Scientist: The surface in question is a patch of helices and loops on a DUF2388 domain-containing protein from Pseudomonas, and the binder covering it is a nanobody.

Target: MITVDGMSDISGLKKRVYSVEEIEASRYYLASDGMLQAAYFTSALQRFRQESPDSELNDLAVAALISSQ

Starting nanobody: EVQLLESGGGEVQPGGSLRLSCAASGFTFSDYIMSWYRQAPGKQREWVSIILDSGSAIMAESVKGRFTISRDNAKNTLYLQMSSLRAEDTAVYYCARLSLDYYSKYYHRLDEYWGQGTLVTVKP

A model of the two together, with the target as the first chain:
């Protein structure tokens, strides 16, 4: 499996981001005001909730955060 | 060191308006997503709004149409304009800087840096 991360240089100081597919799905979710929920966004959202369980961001705010990566 | 200093809180009558400010330092403000949260006495912290580095903003449903988030990147300042205030808006309001940190291509985590908050009291 080869994934394209959002940090393509070798510096080691940059932080990794969500995949291109997850970012695109988050953008569709945002543009539709939550009406279009692709599988990649559902998966990304589940992972966000697992890894940041104390976050109070709602699903649209999570989509905004992911889409800005 | 990341620092976020909220101001502008106070007492206001129902229907009134306040403008909160958050002065940011210790990081490149224009590169980051910023957010407002609030915590009322005896309640869990609640997300209020988020503004992207692009300036696009999303408001929580409970404040939509009444609150506006904005940012001035030249002044390193985040704003929350509050209008039509209600008793249920009484809370300590917190400015937050948000980022997603990956430790590997399979792991990520939301990092949040918080201010100390500013108290907004809407009289009954």
């Amino acid at each position: 499996m080869i994934t394209v991360d959002g940090m393509s240089d070798i510096s080691g100081l940059k932080k990794r981001v969500y995949s291109v597919e997850e970012i695109e799905a988050s953008r569709y979710y945002l543009a539709s005001d939550g009406m279009l929920q692709a599988a990649y966004f559902t998966s990304a959202l589940q992972r966000f909730r697992q890894e940041s369980p104390d976050s109070e961001l709602n699903d649209l705010a999570v989509a905004a955060l992911i889409s800005s990566q | 060191e990341v620092q976020l200093l909220e101001s502008g809180g106070g007492e206001v009558q129902p229907g009134g308006s306040l403008r909160l400010s958050c002065a940011a330092s210790g990081f490149t403000f224009s590169d980051y997503i910023m957010s407002w949260y609030r915590q009322a006495p005896g309640k869990q912290r609640e997300w209020v709004s988020i503004i992207l580095d692009s300036g696009s903003a999303i408001m929580a449903e409970s404040v939509k149409g009444r609150f506006t988030i904005s940012r001035d990147n030249a002044k390193n300042t985040l704003y929350l304009q509050m209008s039509s205030l209600r008793a249920e808006d009484t809370a300590v309001y917190y400015c937050a800087r948000l980022s997603l940190d990956y430790y590997s291509k399979y792991y990520h985590r939301l990092d949040e840096y918080w201010g100390q908050g500013t108290l907004v009291t809407v009289k009954p």

Colleague: Nothing here is measured in a lab; every structure and outcome is a computed prediction. Numbering runs sequentially along each chain, without an antibody scheme.

Scientist: Is binding impaired by I33P, in the binder's CDR1?

Colleague: The start has no reliable pose, so I33's contacts are unknown. Predicted binding is greatly enhanced, and this becomes the parent sequence. P33 rests on target L65, and its rigid ring may steady the loop.

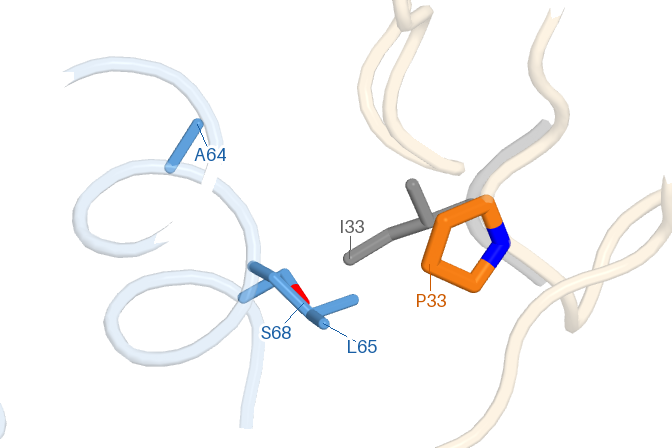
I33P near target A64, L65 and S68, with the old side chain gray, the new orange and target residues blue. These views use one predicted model apiece and draw its polar contacts as dashes; the text follows the consensus of the predictions, so the two can differ.

Scientist: Y102 in CDR3 grazes target V17. Does binding go down after Y102N?

Colleague: It stays about level in the prediction, so the parent sequence stands. N102 meets target V17 and forms a backbone-to-backbone hydrogen bond with K15, perhaps offsetting binder L100's lost contacts with target V17 and I66.

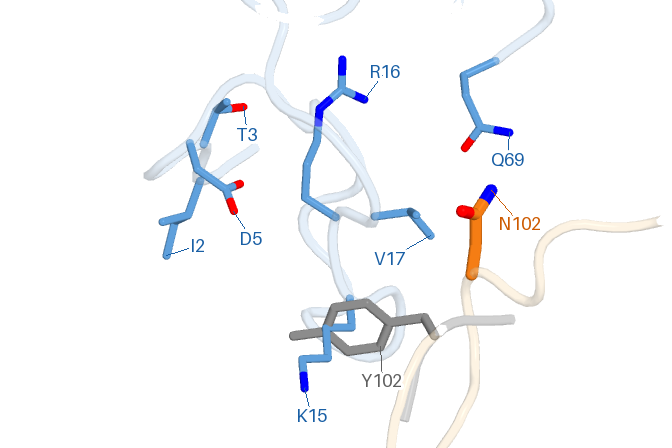
Y102N near target K15, R16 and V17.

Scientist: CDR3's L100 nestles among target V17, Y18, F48, L65, I66 and Q69. Is L100F likely to gain or lose affinity?

Colleague: It is expected to lose affinity. F100 keeps those partners except I66, but the pose shifts and binder P33 leaves target L65. The ring is probably too bulky for this largely hydrophobic site.

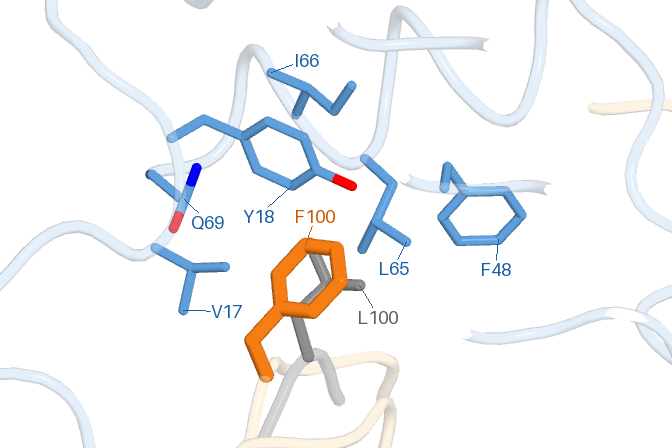
L100F among target V17, Y18, F48, L65, I66 and Q69.

Scientist: Y107 in CDR3 brushes target E51. Can Y107F be regarded as beneficial?

Colleague: No, it is predicted to be detrimental. Lacking the hydroxyl, F107 holds no lasting target contact, and binder H108 loses its hydrogen bond to target E51, though that need not be the cause.

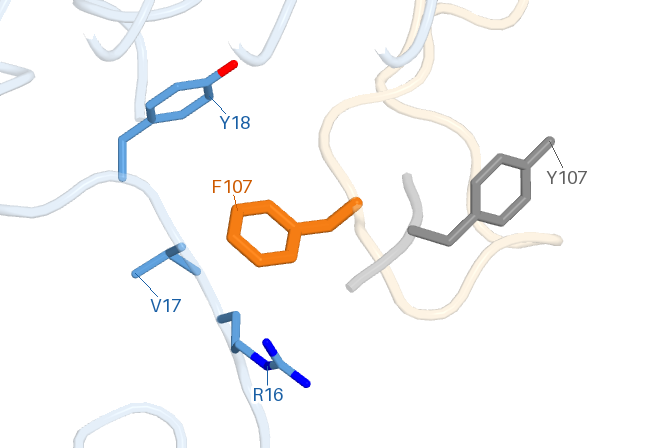
Y107F near target R16, V17 and Y18, with the old binder laid onto the new pose.

Scientist: I58 in CDR2 lies against target L30. Does I58N improve affinity?

Colleague: No, predicted affinity drops sharply, and no dependable pose remains. A polar amide is probably a poor partner for that greasy leucine.

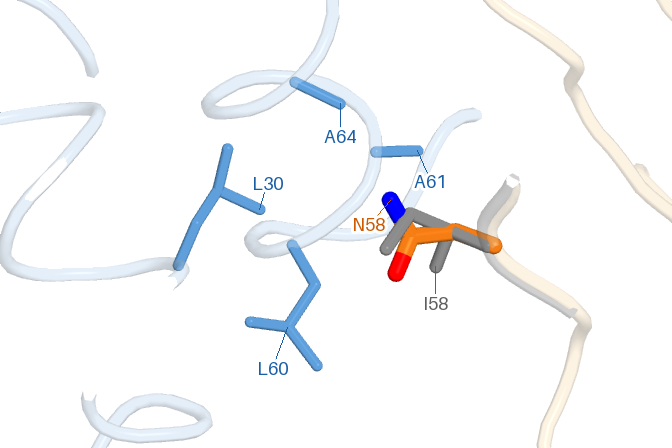
I58N near target L30, L60, A61 and A64, with the variant laid onto the earlier pose.

Scientist: Back to binder Y107 and its light touch on target E51: is binding diminished in the Y107N variant?

Colleague: No, modelled binding is essentially undiminished, though the edit isn't kept. N107 has no persistent target contact. Since phenylalanine fares worse, polarity may matter more here than the ring.

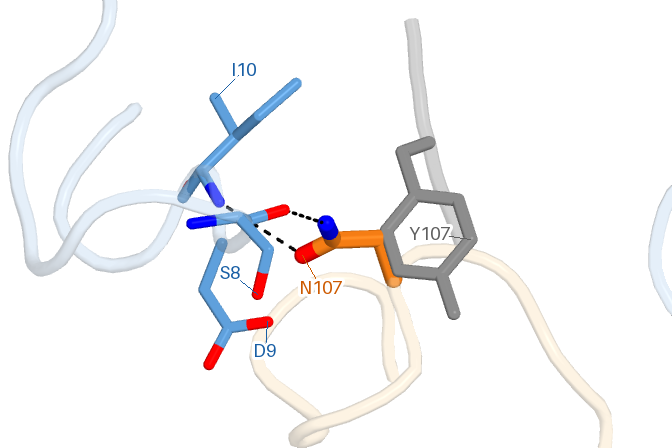
Y107N near target S8, D9 and I10, with the old binder laid onto the new pose.

Scientist: K105 in CDR3 has no regular partner on the target. Is binding impaired by K105T?

Colleague: No, predicted binding is preserved, and the parent sequence stays. T105 finds no partner either. Binder H108 again loses its hydrogen bond to target E51, so that loss alone hardly explains Y107F.

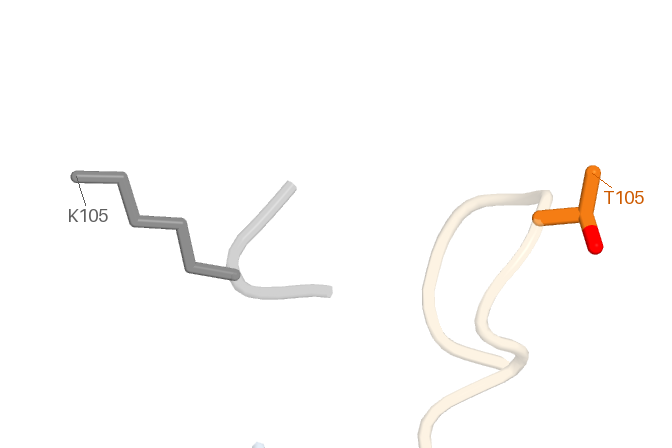
K105T, with the old binder laid onto the new pose and no target residue close enough to draw.

Scientist: Does binding go down if binder Y102, which skims target V17, receives the edit Y102L?

Colleague: Yes, computed binding goes down. L102 only brushes target K14, K15 and R16. Leucine may suit this charged loop less than tyrosine or asparagine, which both carry polar groups.

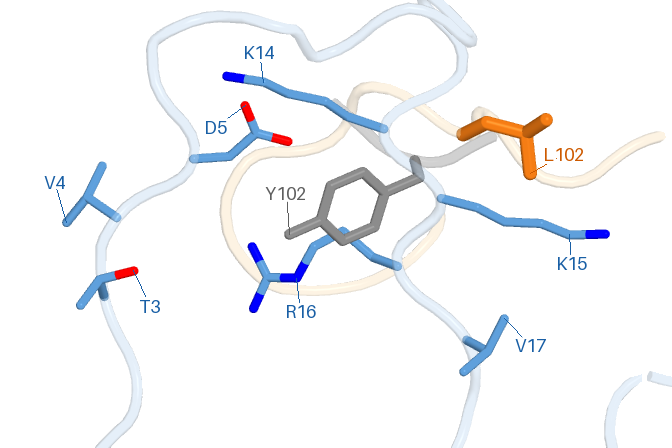
Y102L near target K14, K15, R16 and V17.

Scientist: D53 in CDR2 just reaches target S68. Is D53H likely to gain or lose affinity?

Colleague: It is predicted to lose a great deal, and the pose becomes uncertain. So faint a contact doesn't explain that, although aspartate's size or charge may matter.

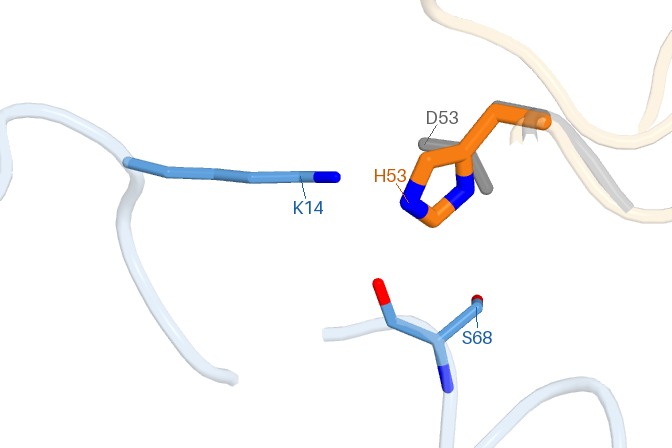
D53H near target K14 and S68, with the variant laid onto the earlier pose.

Scientist: CDR3's H108 presses against target V17, R47 and E51, hydrogen bonding to R47 and E51. Is H108G beneficial?

Colleague: Yes, the predicted benefit is large, and this becomes the parent sequence. G108 hardly meets the target, but binder Y102 now lies on target R16, while binder Y103 contacts and hydrogen bonds to target K15. Glycine's small size and flexibility may let the loop settle better.

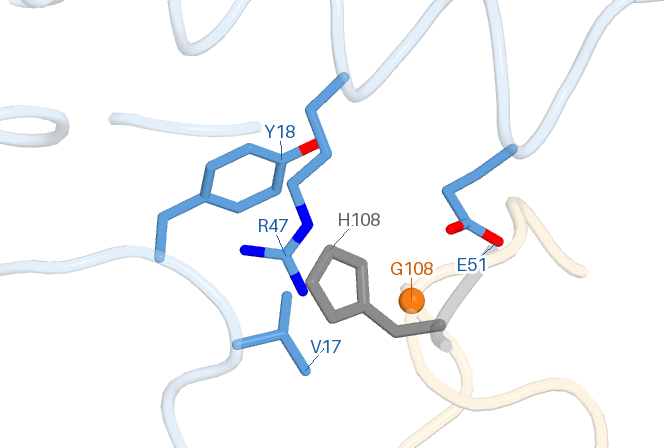
H108G near target V17, Y18, R47 and E51.

Scientist: Binder Y107 now sits on target V17. Does Y107P improve affinity?

Colleague: No, modelled affinity drops. P107 only grazes target V17, R47 and E51, and binder Y102 and Y103 lose their new contacts. Proline's constrained backbone may distort the loop.

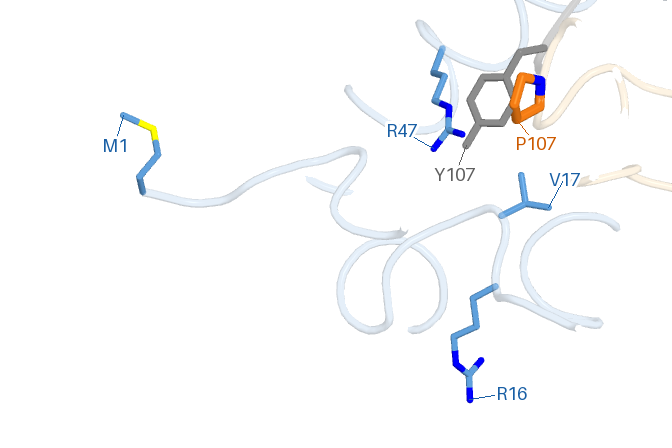
Y107P near target R16, V17 and R47.

Scientist: L52 in CDR2 leans on target A64. Is binding diminished in the L52N variant?

Colleague: No, predicted binding is enhanced, and the edit joins the parent sequence. N52 still touches target A64 and adds a hydrogen bond to its backbone. That may seat the binder better, since its P33 gains contact with target S68, its I50 with target L65, and its W47 a backbone hydrogen bond to target E56.

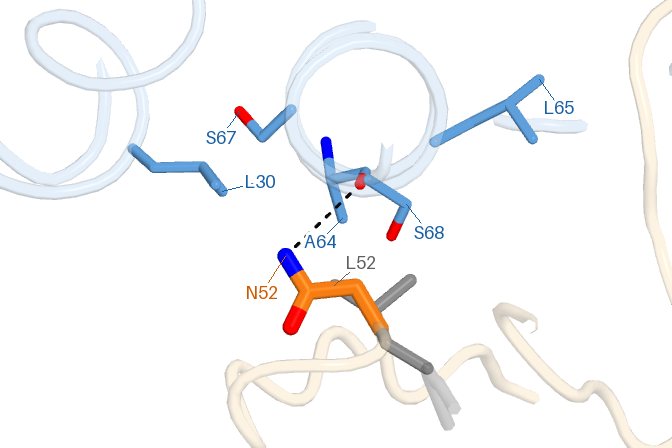
L52N near target A64, L65, S67 and S68.

Scientist: CDR2's S56 touches target L30. Is binding impaired by S56T?

Colleague: No, it's preserved in the prediction, and serine stays. T56 keeps that contact, so the extra methyl seems tolerated. Binder N52 gains a hydrogen bond to target S67, without evident benefit.

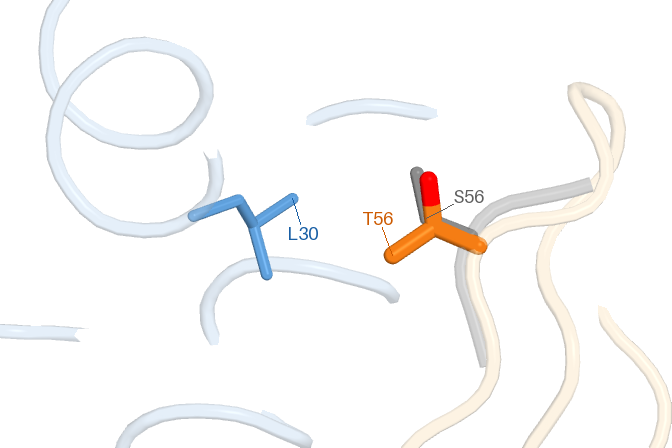
S56T beside target L30.

Scientist: Y103 in CDR3 rests against target K15. Does binding go down after Y103T?

Colleague: Yes, predicted binding falls steeply. T103 keeps no stable contact, while binder W47 leaves target E56 and binder I50 leaves target L65. Threonine is probably too short to replace a ring lying against lysine.

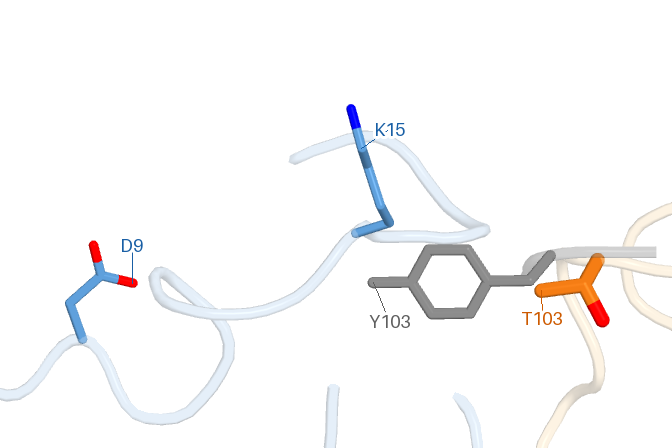
Y103T near target D9 and K15.

Scientist: Binder I58 now fits against target L30, L60 and A61. Is I58M likely to gain or lose affinity?

Colleague: A large loss is expected. M58 merely skims target L30 and A64, and hydrogen bonds from binder W47 and R109 disappear. With asparagine also faring badly, the site seems to need isoleucine's branched shape as well as its hydrophobicity.

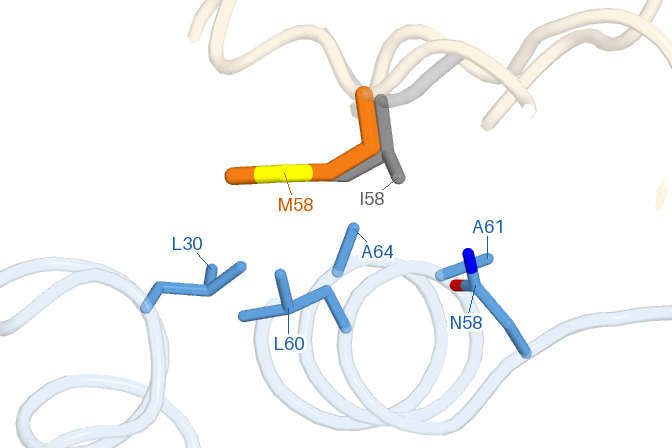
I58M near target L30, L60, A61 and A64.

Scientist: Binder D53 now lies against target S68, with backbone and side-chain hydrogen bonds. Can D53F be regarded as beneficial?

Colleague: No, it is predicted to be severely detrimental, leaving no trustworthy pose. Like histidine, phenylalanine replaces a small acidic group with a ring, which this site probably cannot accept.

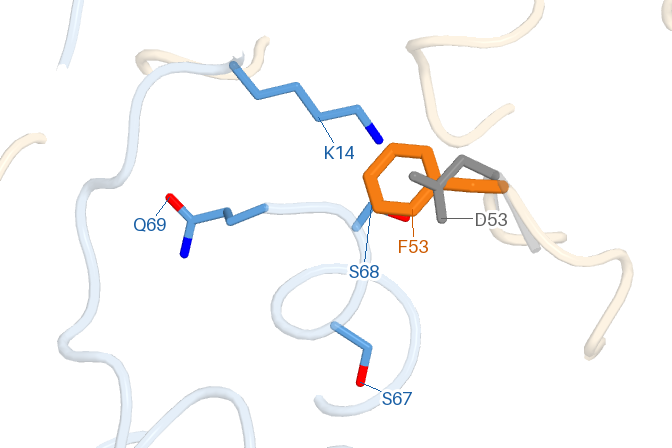
D53F near target K14, S67, S68 and Q69, with the variant laid onto the earlier pose.

Scientist: Which design is best overall?

Colleague: The one combining I33P, H108G and L52N, predicted to bind far better than the start, with a confidently modelled interface: EVQLLESGGGEVQPGGSLRLSCAASGFTFSDYPMSWYRQAPGKQREWVSIINDSGSAIMAESVKGRFTISRDNAKNTLYLQMSSLRAEDTAVYYCARLSLDYYSKYYGRLDEYWGQGTLVTVKP

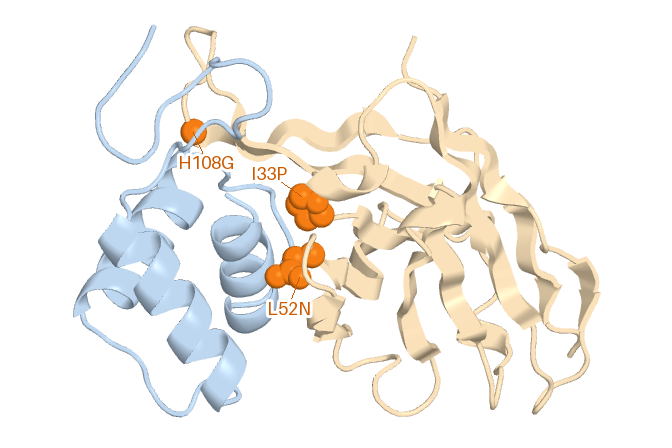
The whole final complex, target pale blue and binder pale orange, with side chains that differ from the start as orange spheres.

Scientist: What does this target want from a binder?

Colleague: The predictions favor closely fitting nonpolar side chains over its helices: binder P33 on target L65, I58 on target L30, L60 and A61, and L100 between target L65 and the V17 loop. Binder W47, I50 and L110 extend that surface, though no variant tests them.

Alongside, they favor small polar residues at binder 52 and 53, hydrogen bonding to target A64 and S68. In CDR3, they favor tyrosine at 103 against target K15, and glycine at 108, which apparently helps it reach.

They disfavor rings at binder 53 and 100, asparagine or methionine at 58, leucine at 102, threonine at 103, and phenylalanine or proline at 107.